The target is an EthD domain-containing protein from Streptomyces brasiliensis.

Target sequence: MHIGSACELLVIFARAAEGRREEFVSWYDTVHVPEILAAFPELTEAVRYDLSDIQPHSEANPFGELAEGRPFDSVAVYRVHGSAREVWARIRTCELTRSDAFDYSNLGVLFATA

Starting nanobody binder, numbered sequentially along the chain: QVQLQESGGGLVQAGGSLRLSCAVSGSISTFSVQGWYRQAPGKQREFVASITDKGDTTYRDSVKGRFTISRDNAKNTVYLQMNSLKPEDTAVYYCNAWNNAKLSGARFKLYWGQGTQVTVSS

All structures and binding outcomes here are computed predictions, not measurements.

## Step 1: W98L/A106V/F108Y

In the binder's CDR3, Trp98 rests on target Thr30 and Pro34, and Ala106 grazes target residues 46–48. Phe108 contacts target Asp29, Val33, Pro34 and Ala46, with a backbone hydrogen bond to Ala46. Is W98L/A106V/F108Y predicted to improve, impair or maintain binding?

Result: It is predicted to improve binding and becomes the parent, the design on which further replacements are made. Tyr108 keeps the backbone bond, hydrogen-bonds to target Asp29 and reaches Val47 and Arg48, while Leu98 and Val106 make only light contact. The added hydroxyl may help, but the three replacements cannot be credited separately.

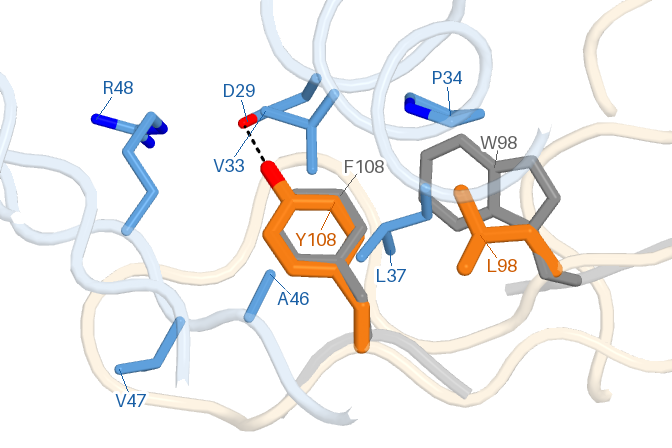
F108Y and W98L near target Asp29, Pro34 and Ala46, with old side chains gray, new ones orange and target residues blue. Dashes in these pictures mark polar contacts in a single prediction; some don't hold up in repeat predictions, and the text doesn't count them.

## Step 2: L110E

Binder Leu110, in CDR3, lies against target Pro34 and Leu37. Is the L110E variant predicted to bind worse than the parent?

Result: Yes, far worse, and the parent stays. No reliable complex emerges. A carboxylate is probably costly to bury against these nonpolar helix residues.

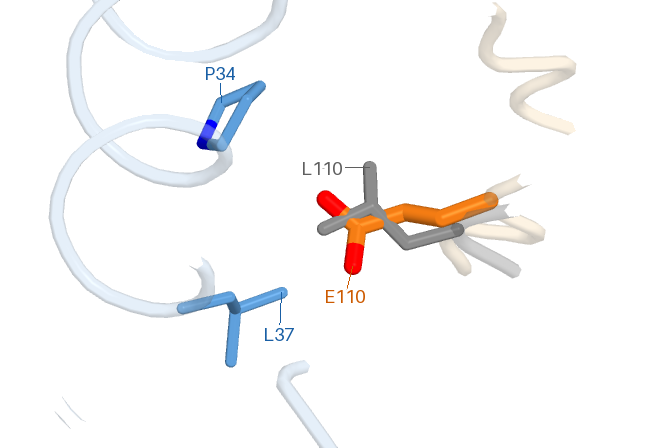
L110E beside target Pro34 and Leu37.

## Step 3: S50P

Binder Ser50, in CDR2, just brushes target Thr30 and Val31. Does the S50P variant lose predicted affinity?

Result: Yes, a great deal, so it is dropped. Its placement on the target is uncertain. Proline lacks an amide hydrogen and restricts the backbone, so it may distort the binder's strand here.

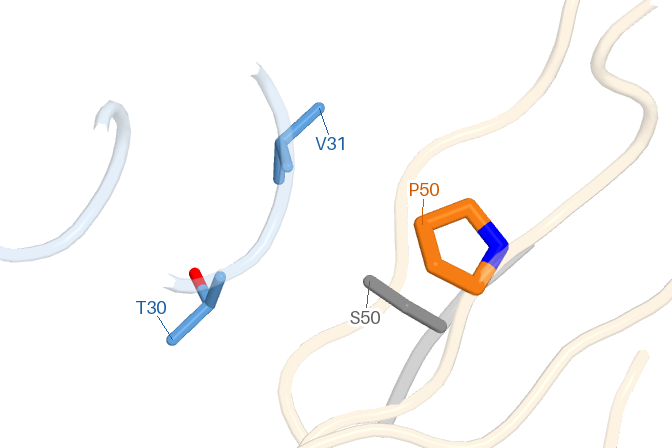
S50P beside target Thr30 and Val31.

## Step 4: L110D

The parent's Leu110 covers target Pro34 and Leu37. Is L110D expected to help or harm binding?

Result: It is expected to harm binding severely and is discarded. Again the model finds no convincing pose. Both acids fare badly, suggesting that charge or lost nonpolar contact matters more than chain length.

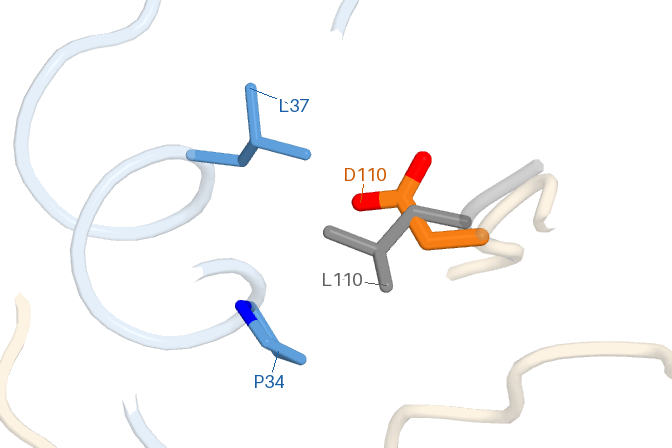
L110D overlaid on the parent's pose, with target Pro34 and Leu37.

## Step 5: V106I

Binder Val106, in CDR3, lightly touches Ala46 and Val47 on a target strand. Should V106I improve, impair or maintain predicted binding?

Result: It is predicted to impair binding greatly, and Val106 stays. Ile106 takes over binder Gly105's backbone hydrogen bond to target Arg48, and binder Ser104 switches from target Asp50 to Tyr49. Framework Arg45 of the binder loses target Ala38. The extra carbon may shift the loop unfavorably along the strand.

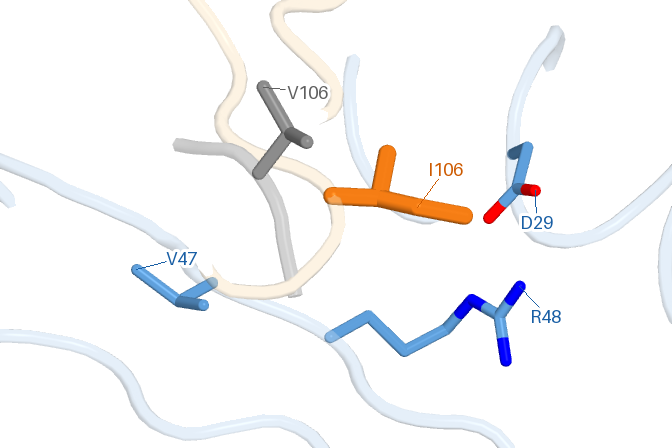
V106I with target Asp29, Val47 and Arg48.

## Step 6: Y108L

Binder Tyr108 hydrogen-bonds to target Asp29 and spans Val33 and strand residues 46–48. Is the Y108L variant modelled as a worse binder than the parent?

Result: Yes, much worse, so Tyr108 remains. Leu108 keeps only the packing on target Val33 and the backbone bond to Ala46. The binder's framework Arg45 and Phe47 also lose contacts with the target helix. Leucine seems too short to bridge helix and strand, and it has no hydroxyl.

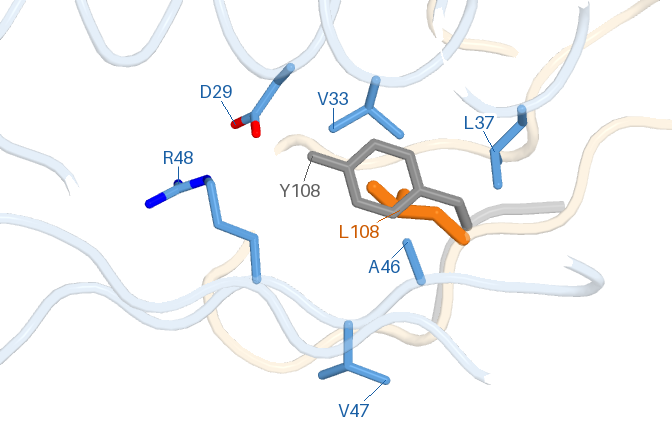
Y108L among target Asp29, Val33 and Ala46 to Arg48.

## Step 7: A101V/G105A/Y108N

In CDR3, Ala101 sits against target Asp29, Gly105 bonds to the backbone of target Arg48, and Tyr108 links the target's helix and strand. Does A101V/G105A/Y108N lose predicted affinity?

Result: Yes, the loss is large, and the parent stands. The complex cannot be modelled with confidence. Removing the ring is a plausible cause given step 6, though the other replacements may contribute.

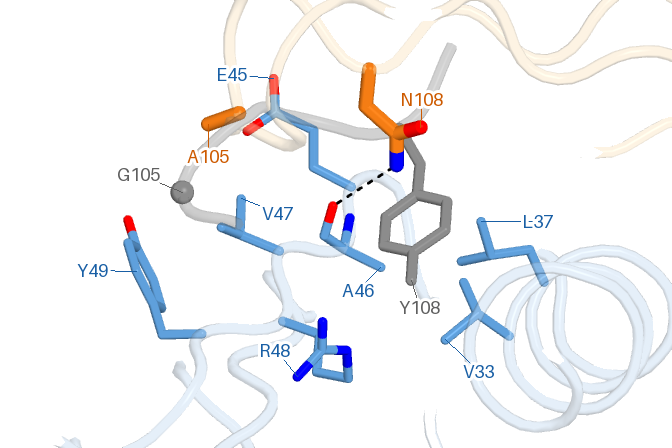
Y108N and G105A near target Val33 and Glu45 to Tyr49.

## Step 8: L98K/A101L/V106Q

Binder Leu98 grazes target Asp29 and Pro34, Ala101 rests on Asp29, and Val106 skims Ala46 and Val47. Is L98K/A101L/V106Q predicted to help or harm binding?

Result: It is predicted to do substantial harm and is set aside. Lys98 packs on target Pro34, but Leu101 and Gln106 touch the target only faintly. Binder Tyr37 and Thr52 lose target Glu35 and Thr30, respectively. The longer side chains may unsettle the fit, with no single one clearly responsible.

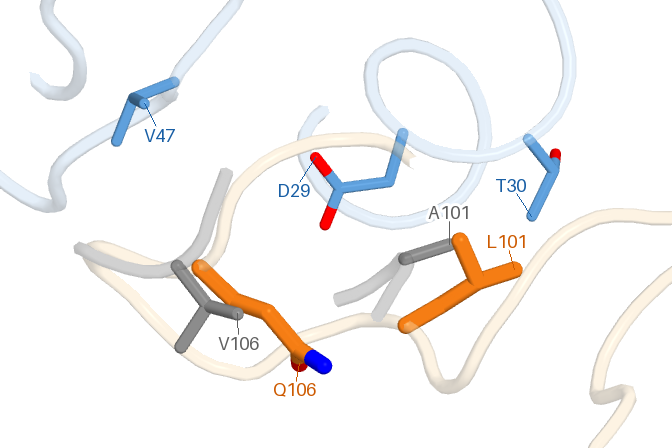
V106Q and A101L near target Asp29, Thr30 and Val47.

## Step 9: L98A/Y108V/L110T

Binder Leu98 brushes target Asp29 and Pro34, Tyr108 reaches from Asp29 to Arg48, and Leu110 covers Pro34 and Leu37. Is L98A/Y108V/L110T expected to improve, impair or maintain binding?

Result: It is expected to impair binding sharply and is not kept. Val108 retains only target Val33 and the backbone bond to Ala46, while Ala98 and Thr110 hardly reach the target. Shrinking all three probably leaves the interface underfilled.

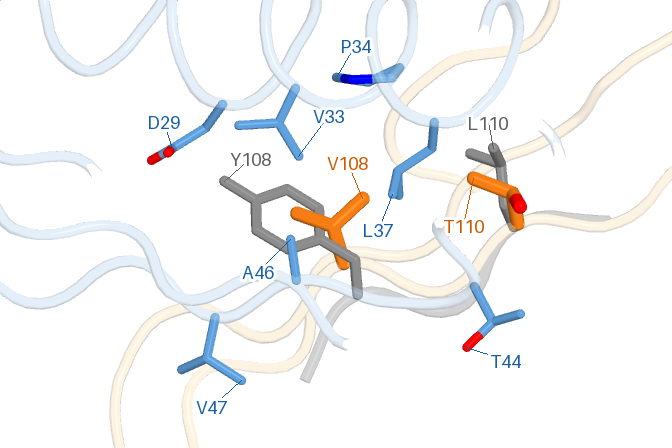
Y108V and L110T near target Val33, Pro34, Leu37 and Ala46.

## Step 10: S50F

The parent's Ser50 makes glancing contact with target Thr30 and Val31. Is the S50F variant predicted to bind worse than the parent?

Result: Yes, far worse, and Ser50 stays. No trustworthy pose is found. The ring may have too little room, and together with proline it suggests that this position tolerates neither bulk nor backbone strain.

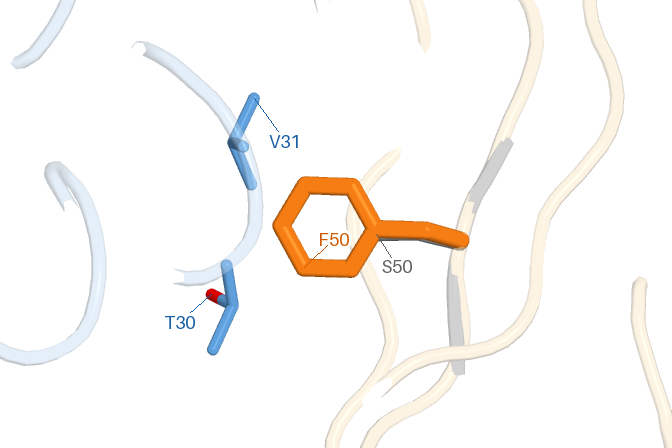
S50F overlaid on the parent's pose, with target Thr30 and Val31.

## Step 11: K102R

Binder Lys102, in CDR3, lies on target Thr30 and hydrogen-bonds to Asp29 through its backbone. Does the K102R variant lose predicted affinity?

Result: No, it gains predicted affinity and becomes the parent. Arg102 keeps the backbone bond and now rests on target Ser26 instead of Thr30. Its broad guanidinium group may fit this polar surface better, though the contacts explain little of the gain.

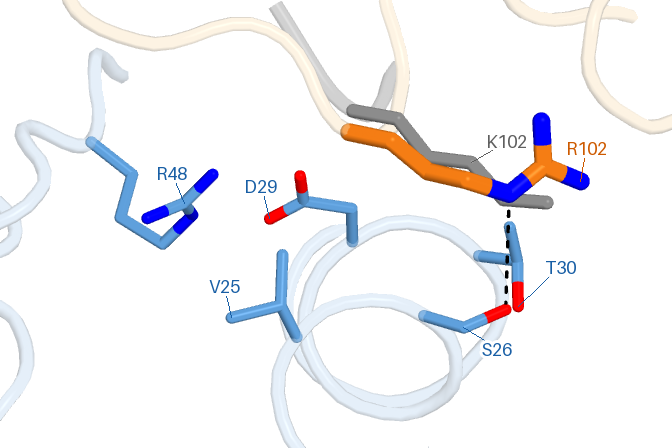
K102R near target Ser26, Asp29 and Thr30.

## Step 12: K109N

Binder Lys109, in CDR3, has no consistent contact with the target. Is K109N expected to help or harm binding?

Result: It is expected to harm binding, so Lys109 remains. Asn109 makes no lasting contact either, but binder Tyr37 and Leu98 lose target Pro34, and binder Arg102 comes near the like-charged target Arg48. The effect is probably indirect, through the loop's shape.

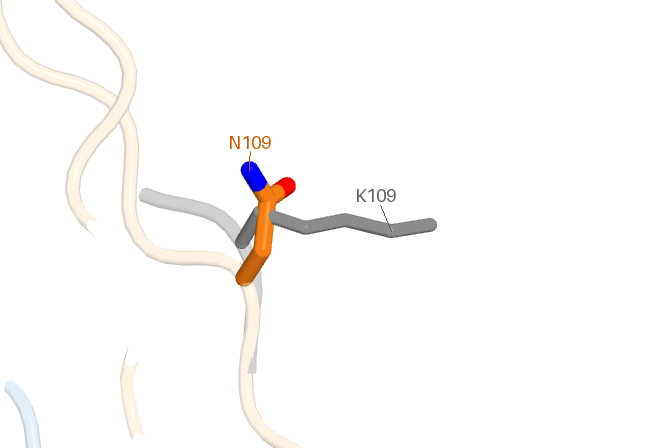
K109N, with no target residue close enough to draw.

## Step 13: L103V/G105S/V106Y

In CDR3, Leu103 grazes target Asp29 and Arg48, Gly105 bonds to the backbone of target Arg48, and Val106 brushes target Val47. Should L103V/G105S/V106Y improve, impair or maintain predicted binding?

Result: It is predicted to impair binding greatly and is dropped. The binder has no dependable placement. Larger residues at 105 and 106 may obstruct pairing with the target strand, but the replacements are not tested separately.

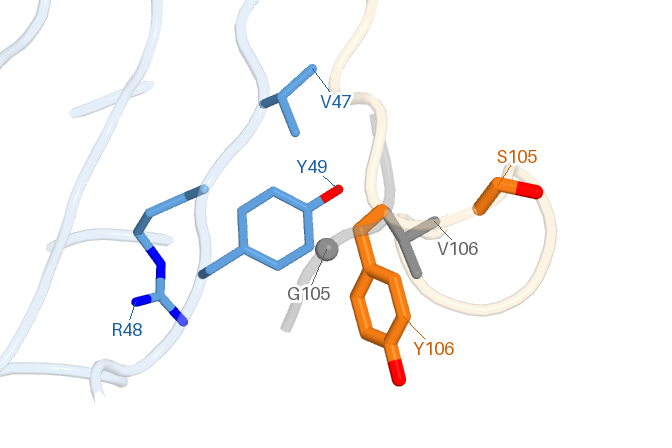
V106Y and G105S beside target Val47, Arg48 and Tyr49.

## Step 14: V106I

In the parent carrying Arg102, Val106 only skims target Val47. Is the V106I variant modelled as a worse binder than this parent?

Result: Yes, far worse, and valine stays. Ile106 again bonds to the backbone of target Arg48, while binder Tyr37 and Leu98 lose target Pro34, and binder Arg45 loses Ala38. Accommodating isoleucine at the strand seems to cost contact with the helix.

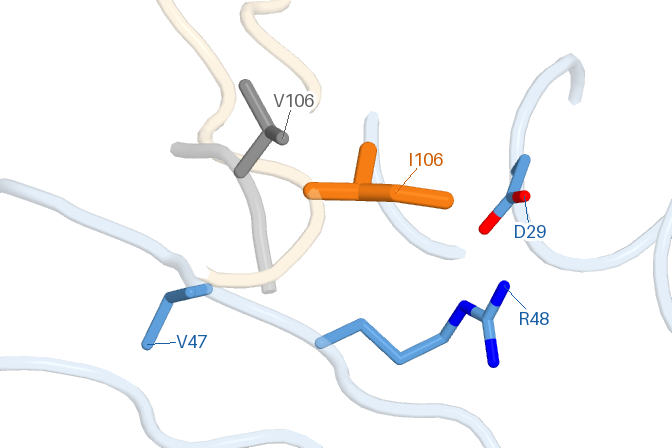
V106I with target Asp29, Val47 and Arg48.

## Step 15: N100I

Binder Asn100, in CDR3, makes no persistent contact with the target. Does the N100I variant lose predicted affinity?

Result: No, predicted affinity rises, and it becomes the parent. Ile100 packs on target Asp29 as binder Ala101 leaves it. Binder Arg102 trades its backbone bond to Asp29 for a salt bridge, and Val106 packs on target Arg48 and bonds to its backbone. A nonpolar side chain here may seat the loop better.

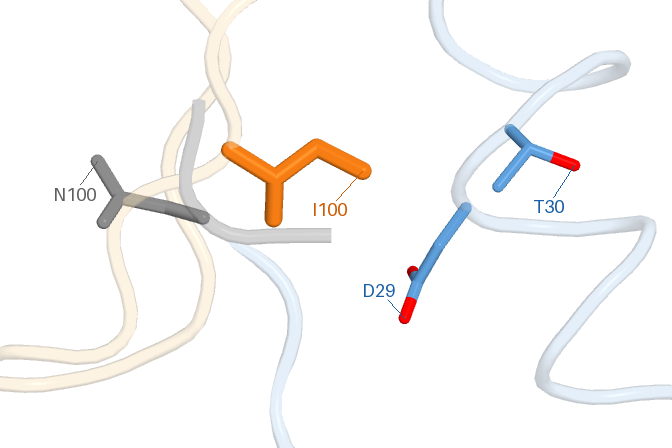
N100I beside target Asp29 and Thr30.

## Step 16: I100R

Binder Ile100 rests against target Asp29. Is I100R predicted to help or harm binding?

Result: It is predicted to harm binding badly, and Ile100 remains. The model gives no credible complex, despite the nearby acid. The site may need compact nonpolar packing, and a second arginine could repel binder Arg102.

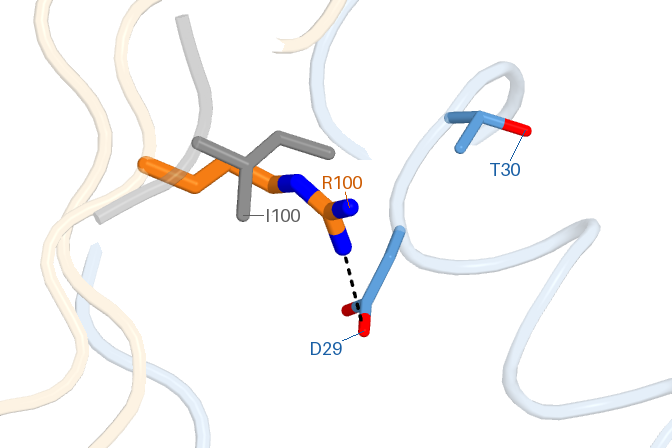
I100R beside target Asp29 and Thr30.

## Step 17: I100L

The parent's Ile100 again supplies the packing on target Asp29. Is I100L expected to improve, impair or maintain binding?

Result: It is expected to maintain binding, and the parent is retained. Leu100 also packs on target Asp29, and binder Leu110 gains contact with target Leu37. Size and nonpolar character appear to matter more than branching.

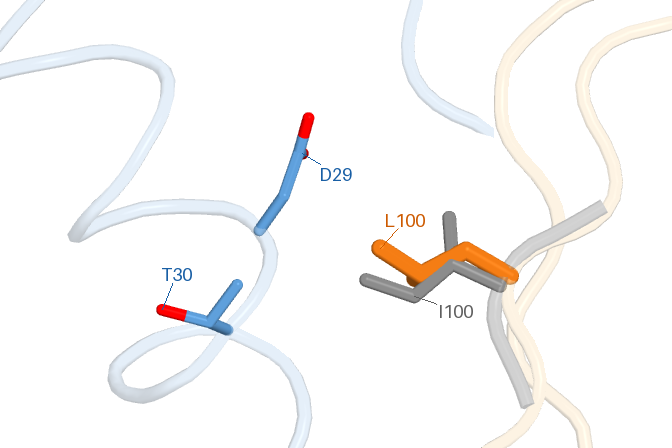
I100L beside target Asp29 and Thr30.

## Step 18: R102Y

Binder Arg102 forms a salt bridge with target Asp29. Is the R102Y variant predicted to bind worse than the parent?

Result: No, it is about equivalent, and Arg102 is kept. Tyr102 scarcely touches target Asp29, while binder Ile100 gains target Thr30. The salt bridge therefore seems dispensable, perhaps offset by the new packing.

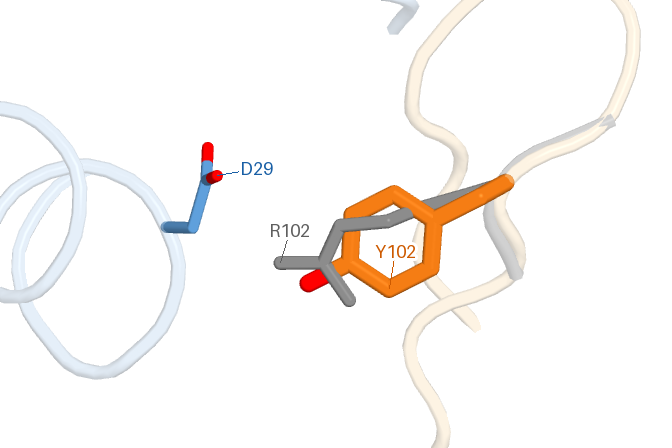
R102Y beside target Asp29.

## What the predictions favor

The best design, from step 15, carries W98L/N100I/K102R/A106V/F108Y and is predicted to bind far better than the starting nanobody, with a confidently modelled interface.

Final sequence: QVQLQESGGGLVQAGGSLRLSCAVSGSISTFSVQGWYRQAPGKQREFVASITDKGDTTYRDSVKGRFTISRDNAKNTVYLQMNSLKPEDTAVYYCNALNIARLSGVRYKLYWGQGTQVTVSS

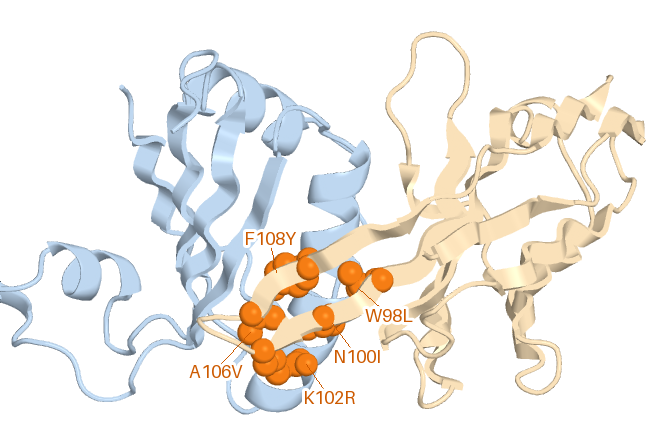
The final complex, with the target pale blue, the binder pale orange and the changed side chains as orange spheres.

The predictions favor a CDR3 that bridges the target's helix at Asp29 to Ala38 and its strand at Glu45 to Arg48. Binder position 108 is central and suits tyrosine, whose ring spans both while its hydroxyl bonds to target Asp29. Position 100 favors isoleucine or leucine, and 102 accepts arginine or tyrosine. Along the strand, binder Val106 bonds to the backbone of target Arg48, and binder Arg107 pairs with target Glu45.

Further support, untested by replacement, comes from the binder's Tyr37, Arg45, Phe47 and Trp112 around target Glu35 and Ala38, and from binder Arg60's salt bridge with target Glu95.

In the binder, the models favor keeping Ser50, Lys109 and Leu110, although none makes a firm contact in the final complex. They disfavor acids at 110, proline or phenylalanine at 50, arginine at 100, isoleucine at 106 and loss of the ring at 108.